The target is thioredoxin-2-like, from Diorhabda.

Target sequence: MKILCDRSINIYLNMLVKITDETHMQQQMTEYEQSDQLLVIEFFATWCAPCRAFAPKLAEIAETVPYVPFLLVDVDDCDEIAATYKVMATPYFIFLKRGQVVDKFAGANLEKFKNIIDEHSIAPETVTAVA

Starting minibinder sequence: MSEKERKEEVREIFKEMEEVVIDVEENPMEFYNDPEYREEVFDFFDQKQMRINELLAEMDYDEELYQQLYNIGKRLEKIKKKKQQ

All structures and binding outcomes described here are computed predictions, not measurements.

The first candidate makes three swaps in the binder: D to W at position 46, K to D at position 74 and K to A at position 80. Its predicted grip on the target loosens greatly. In the starting design, D46 on helix 3 forms a salt bridge with target R52, K74 on helix 4 forms one with target D76, and K80 only grazes target T46. The candidate cannot be placed reliably on the target, so its contacts are unknown. Removing both charge pairs is a plausible cause, but the swaps cannot be judged separately.

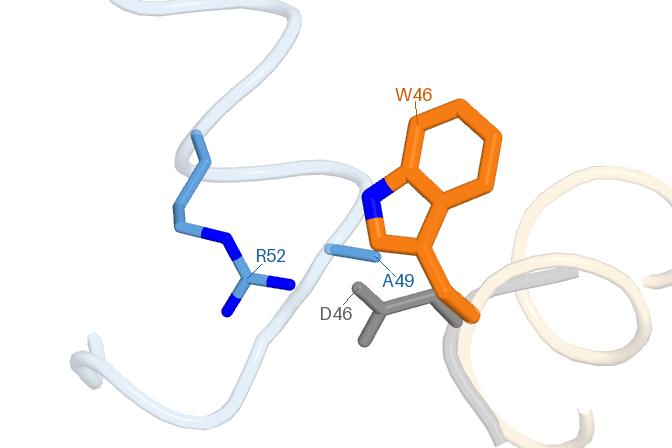
D to W at position 46, overlaid on the earlier pose near target A49 and R52, with the old side chain gray, the new one orange and target residues blue. Only one of the repeated predictions is pictured each time, with dashes for its possible hydrogen bonds; the text goes by what most predictions agree on, which may be fewer bonds.

Let's talk about Y to F at position 70. It leaves predicted binding about the same. On helix 4, either ring rests against target W47, V75, M88, A89 and T90. Phenylalanine is tyrosine without the hydroxyl, so the ring seems to do the work on this largely nonpolar patch. The running best keeps Y70.

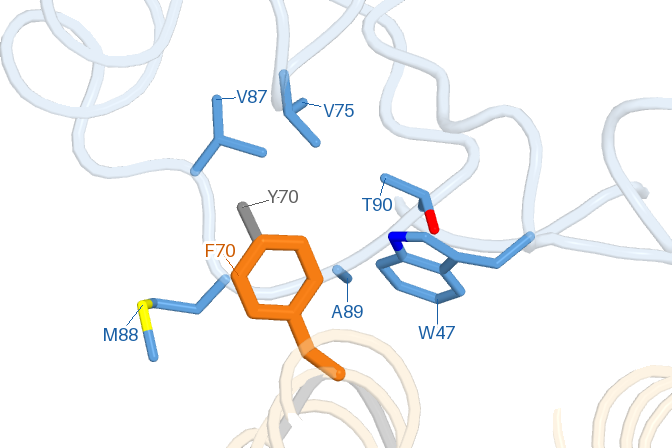
Y to F at position 70, with target W47, V75, V87, M88, A89 and T90.

If Y to R at position 66 goes ahead, the running best is expected to remain the better binder. Binder Y66, on helix 4, lies against target A89, A106 and G107 and hydrogen bonds to the backbone of A106. Arginine still reaches the alanines but loses G107 and the hydrogen bond. A flat ring probably covers these small residues better than a flexible, charged chain.

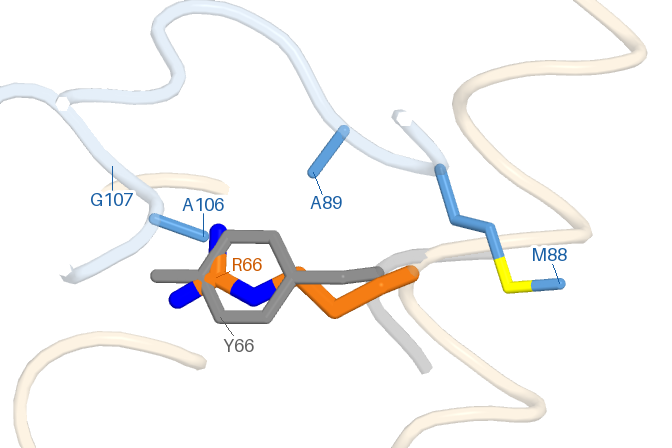
Y to R at position 66, with target M88, A89, A106 and G107.

Predicted affinity after M to L at position 50 stands about level with that of the running best. Binder M50, on helix 3, touches target A49, P50 and A53. Leucine is also hydrophobic but shorter, and it gives up A53, which suggests that this contact adds little. M50 stays.

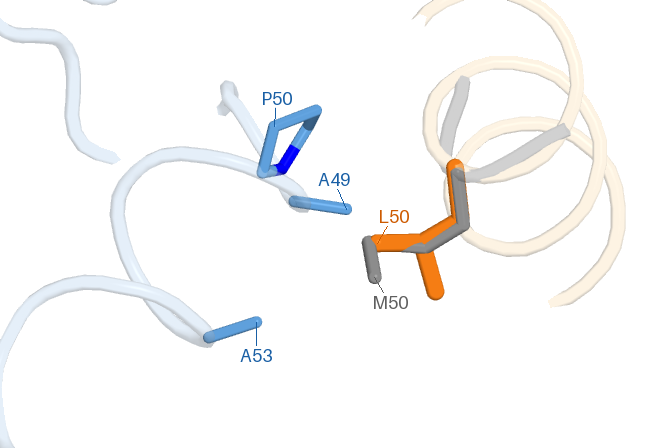
M to L at position 50, beside target A49, P50 and A53.

Under Y to N at position 66, the computed affinity of this binder moves downward. Asparagine keeps target A89 but loses A106 and G107, along with the backbone hydrogen bond. It is probably too small to span the surface that tyrosine covers. Binder K80 also comes close to target R52, and these like charges may add to the cost.

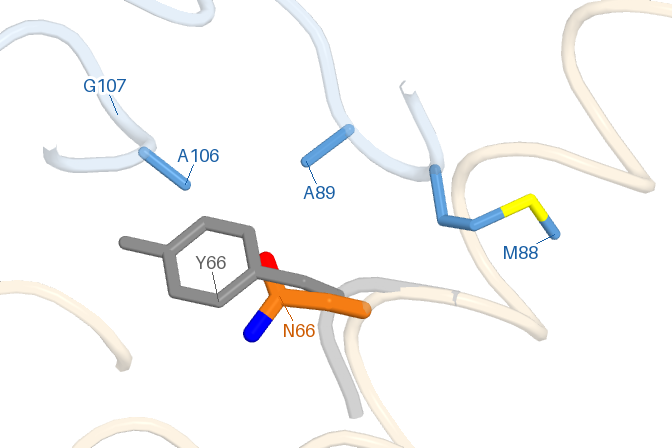
Y to N at position 66, with target M88, A89, A106 and G107.

With D to A at position 46 and N to D at position 53, the modelled grip on the target loosens sharply. Both positions are on helix 3. In the running best, binder D46 pairs with target R52, while binder N53 sits against target P50 and A108 and hydrogen bonds to the A108 backbone. No dependable bound arrangement emerges for the candidate. Alanine cannot form a salt bridge and aspartate lacks asparagine's hydrogen bond donor, so either swap could be responsible.

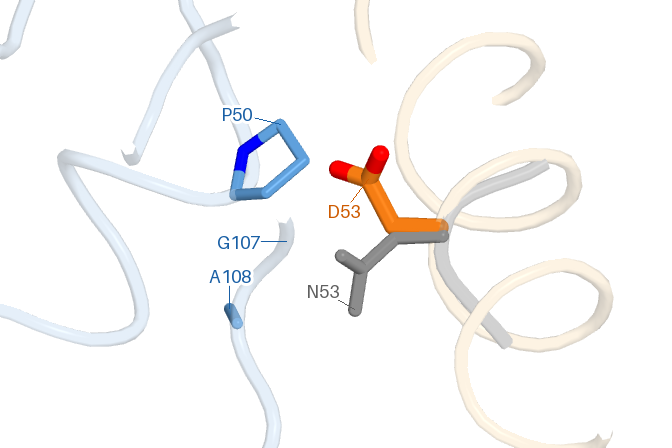
N to D at position 53, overlaid on the earlier pose near target P50, G107 and A108.

Let's talk about D to L at position 46 together with N to R at position 53. The pair badly hurts predicted binding, and the binder's placement becomes too uncertain to read contacts from. Leucine offers no charge to target R52, and arginine may be too long for the spot by target P50 and A108 where asparagine fits. Their separate effects remain unresolved in this candidate.

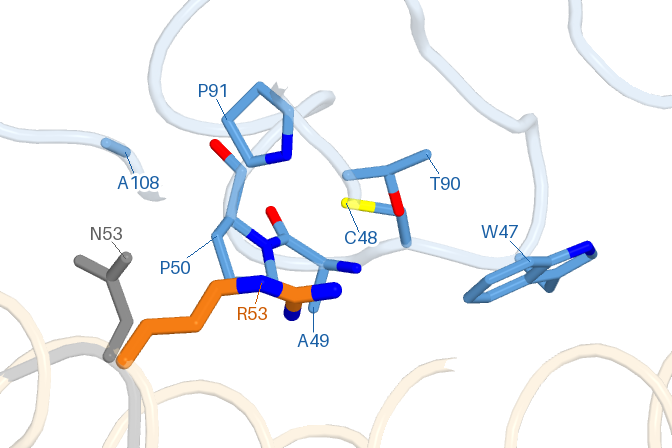
N to R at position 53, overlaid on the earlier pose among target residues including W47, P50, T90 and A108.

If D to L at position 46 goes ahead alone, the running best is predicted to be by far the better binder. This swap is enough to leave the complex without a trustworthy structure. Leucine could in principle touch target A49 as aspartate does, but it cannot replace the salt bridge to target R52. That charge pair looks like an anchor, and its loss could account for the earlier candidates that alter binder D46.

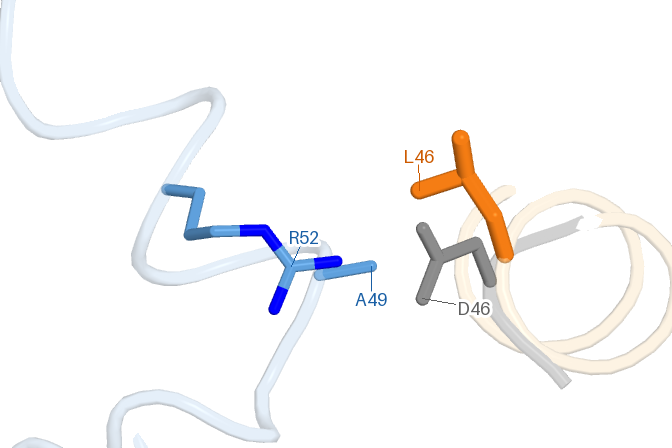
D to L at position 46, overlaid on the earlier pose near target A49 and R52.

After N to V at position 53, Y to D at position 66 and L to S at position 76, computed affinity stands far below that of the running best. The swaps remove the side chains that hydrogen bond to the target backbone at A108 and A106, whereas binder L76, on helix 4, merely brushes target W47. The first two swaps are thus the likelier causes, though there is no reliable binding geometry to confirm it.

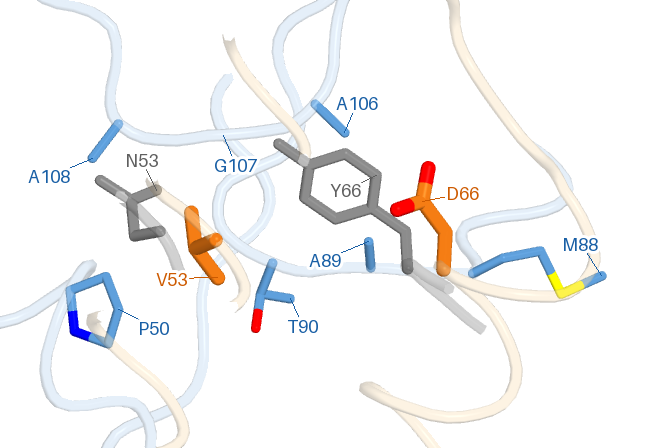
N to V at position 53 and Y to D at position 66, with target residues including P50, A89, A106 and A108.

Under Q to N at position 49, predicted affinity moves steeply downward. Binder Q49, on helix 3, hydrogen bonds to the backbone of target W47 and A49 and leans on target A49 and P50. Asparagine, one methylene shorter, keeps only the bond to W47, and the binder shifts. Binder N53, Y61 and Y66 find new contacts, but binder D46 and M50 leave target A49, and the salt bridge to target R52 breaks. The shorter amide may pull the helix out of its favorable alignment.

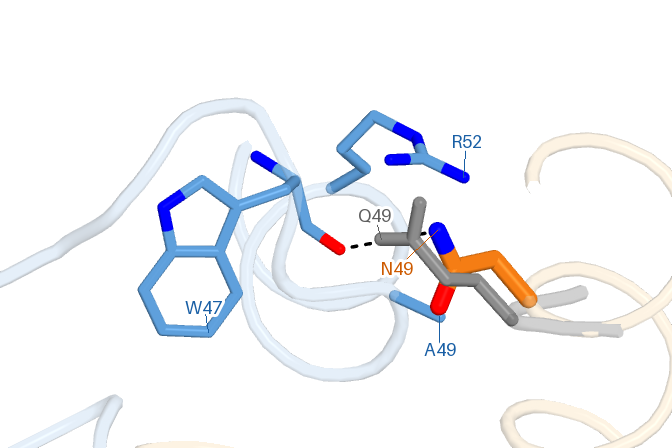
Q to N at position 49, with the old binder overlaid on the new pose near target W47, A49 and R52.

The predicted grip of the candidate with only N to D at position 53 loosens greatly. Asparagine's contacts with target P50 and A108 disappear, including the backbone hydrogen bond, and aspartate touches target A49 instead. The two side chains are nearly the same size, so the likely problem is chemical: a neutral amide that can donate a hydrogen bond becomes a charged group that cannot.

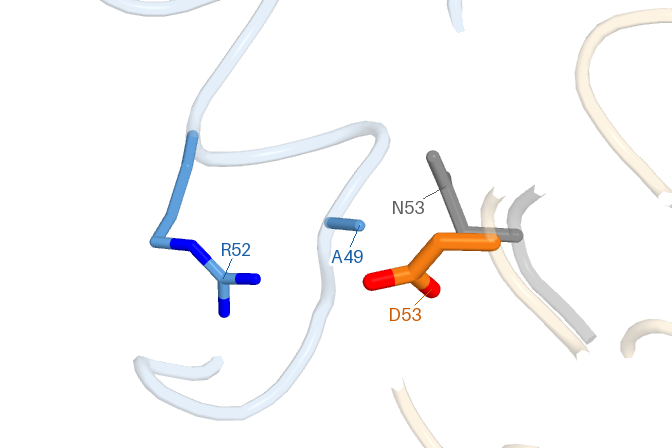
N to D at position 53, with the old binder overlaid on the new pose near target A49 and R52.

Let's talk about Y to F at position 61 combined with E to P at position 77. Together they hurt predicted binding. In the binder's loop, F61 touches target A106 just as tyrosine does. On helix 4, E77 lies against target W47 and D76, while proline holds no lasting contact. Binder Y70 gains target V87, evidently without making up the difference. Proline also tends to disrupt helices, making it the stronger suspect, though neither swap is tested alone.

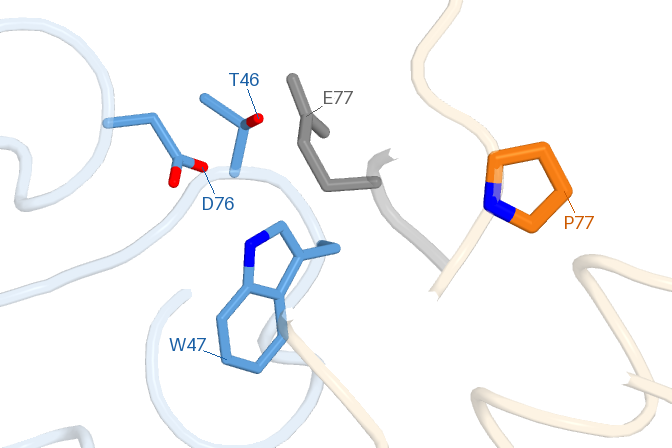
E to P at position 77, with target T46, W47 and D76.

If E to K at position 77 goes ahead, the running best is expected to be roughly matched as a binder. Lysine keeps the contacts with target W47 and D76 and replaces the like-charge encounter at D76 with a salt bridge. That looks favorable, and the contacts do not explain the lack of gain. Possibly the pairing only repays the cost of shedding water and restraining a flexible chain. The starting design is still the running best.

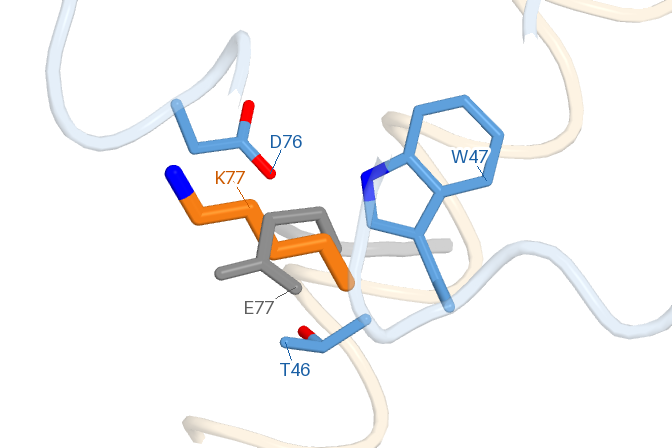
E to K at position 77, with target T46, W47 and D76.

Modelled affinity after Q to A at position 67 and E to D at position 77 stands above that of the running best. Both swaps shorten side chains on helix 4. Glutamine rests on target M88, which alanine only skims. Aspartate keeps target W47 and no longer presses against target D76, although their negative charges remain close. Binder Q49 also gains target C48. Reduced crowding may help the binder settle, but neither swap can claim the credit alone. Both are carried forward.

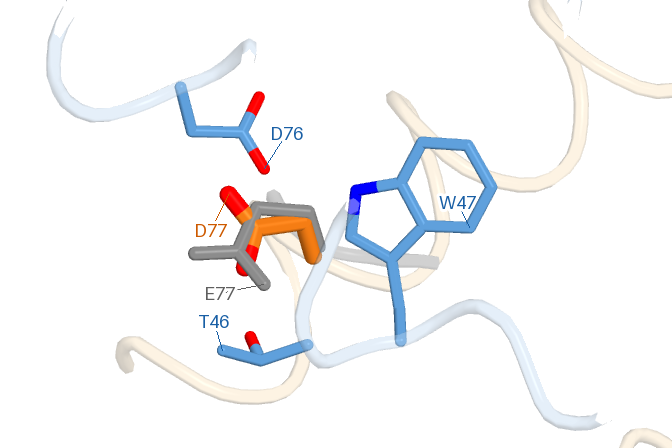
E to D at position 77, with target T46, W47 and D76.

Under Q to W at position 49, predicted affinity moves far downward from the new running best. Tryptophan lies against target W47 and P50, but gives up glutamine's contacts with target C48 and A49 and its hydrogen bonds to the target backbone. Elsewhere, the backbone of binder G73 bonds to target W47, binder Y70 reaches target V87, and binder D77 meets target D76. In this setting, the additions apparently do not replace what glutamine supplies.

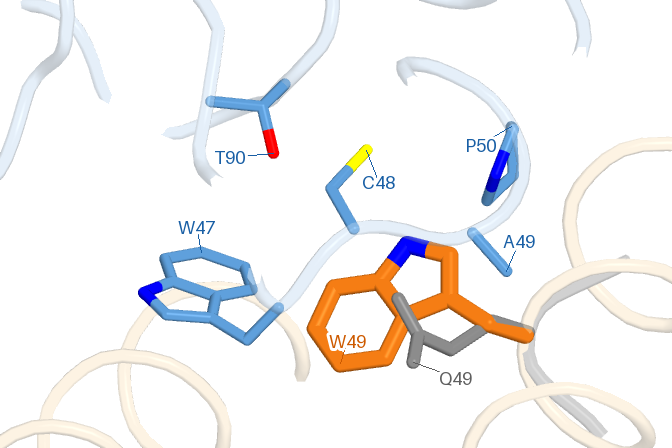
Q to W at position 49, with target W47, C48, A49, P50 and T90.

With Y to R at position 66, now in the binder carrying A67 and D77, the computed grip loosens. Arginine again keeps target A89 and A106 but loses G107, and binder Q49 parts from target C48. In this running best, Y66 has no hydrogen bond to target A106 to lose, which supports the idea that the ring's coverage matters in its own right.

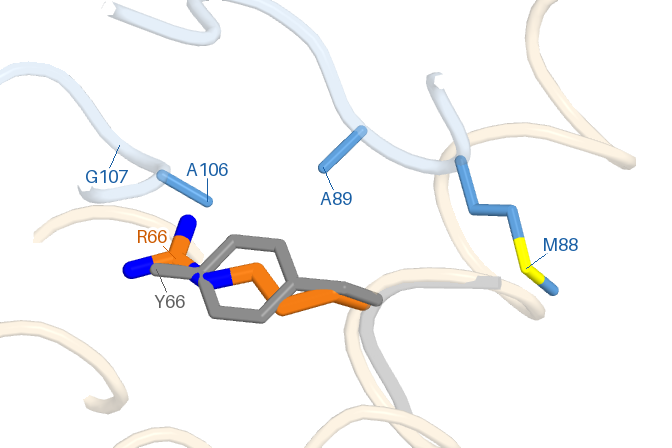
Y to R at position 66, beside target M88, A89, A106 and G107.

Let's talk about A to N at position 57. It helps predicted binding. Binder A57, on helix 3, makes a backbone hydrogen bond with target N109. Asparagine instead rests against N109 and hydrogen bonds to the backbone of target A108. Binder Y66 also regains its bond to target A106, while binder Q49 loses target C48. An amide seems well suited to the exposed backbone of this target loop, and N57 joins the running best.

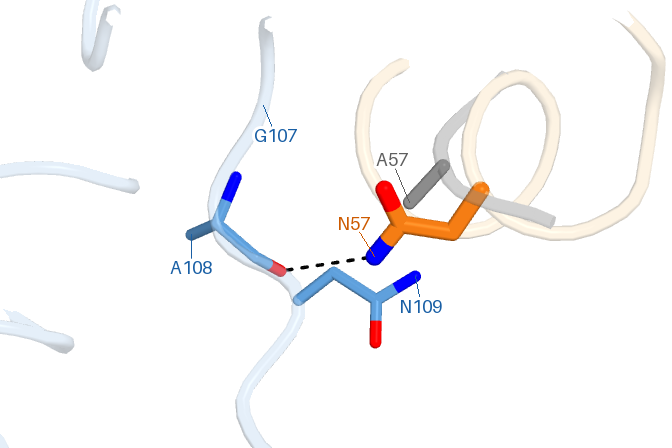
A to N at position 57, with target G107, A108 and N109.

If M to I at position 50 goes ahead, the running best is predicted to be about equalled. Like leucine, isoleucine keeps target A49 and P50 and lets go of A53. This position appears to tolerate several hydrophobic shapes, and M50 is retained.

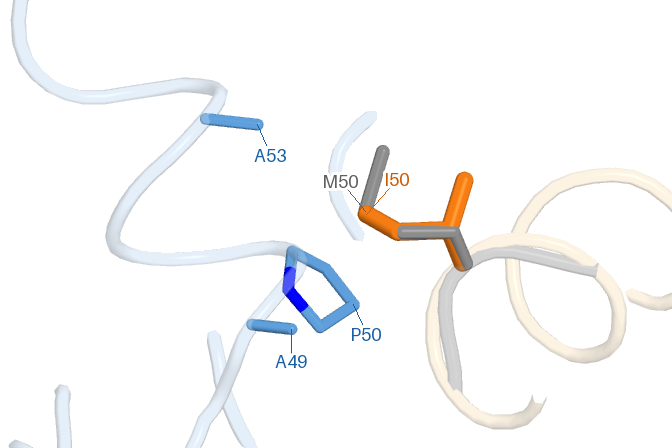
M to I at position 50, beside target A49, P50 and A53.

Predicted affinity after Q to W at position 49, Y to F at position 70 and G to N at position 73 stands above that of the running best. Binder W49 trades glutamine's backbone hydrogen bonds for close contact with target W47, C48 and P50. Binder F70 keeps tyrosine's patch except for target V75, and N73, on helix 4, settles against target W47, which glycine hardly reaches. Farther off, binder Y61 gains target F105 and a hydrogen bond to the A106 backbone, and binder E63 meets target Y92. Binder Y66 loses target A89 and its own bond to A106, and binder K74 loses its salt bridge.

On earlier designs, the tryptophan swap alone is strongly unfavorable and the phenylalanine swap is neutral. The new side chains may fit around target W47 as a group, but N73 is never tested alone and binder N57 is now present too, so the source of the gain is uncertain. All three swaps are kept.

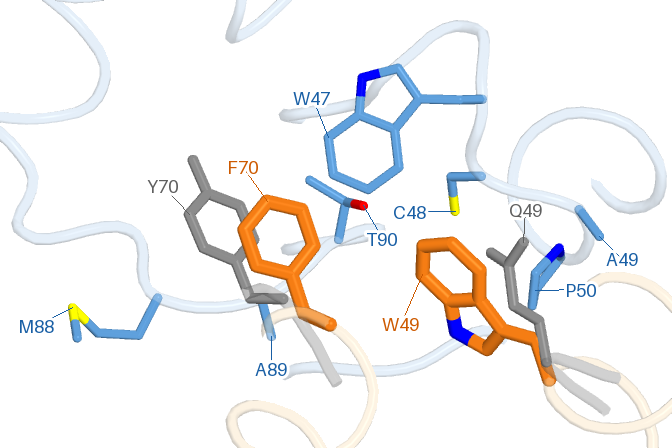
Y to F at position 70 and Q to W at position 49, with target W47, C48, A49, P50, M88, A89 and T90.

The best design overall carries W49, N57, A67, F70, N73 and D77. It is predicted to bind far better than the starting design, and its interface is modelled with confidence.

Final sequence: MSEKERKEEVREIFKEMEEVVIDVEENPMEFYNDPEYREEVFDFFDQKWMRINELLNEMDYDEELYAQLFNINKRLDKIKKKKQQ

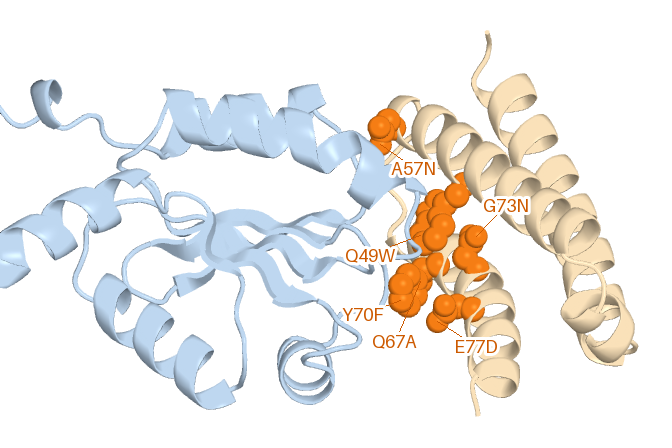
The whole final complex, with the target pale blue, the binder pale orange and the side chains that differ from the start as orange spheres.

On binder helix 3, the predictions favor aspartate at position 46 to pair with target R52, and asparagines at positions 53 and 57 to hydrogen bond to the backbone of target A108. Position 50 suits a hydrophobic side chain against target A49 and P50, with methionine, leucine and isoleucine performing about equally. On helix 4, they favor aromatic rings: tyrosine at position 66 over target A106 and G107, and tyrosine or phenylalanine at position 70 against target W47, M88, A89 and T90.

Around target W47, the favored choices depend on one another. Binder position 49 suits glutamine for backbone hydrogen bonding, while tryptophan does well only in the design that also has N57, F70 and N73. The shorter A67 and D77 are favored as a pair, and offering target D76 a salt bridge from position 77 brings no clear gain. The predictions argue against removing the charge at position 46, shortening the amide at 49, introducing a charge at 53 or replacing the ring at 66 with a charged or small polar side chain, and, less certainly, against proline at 77.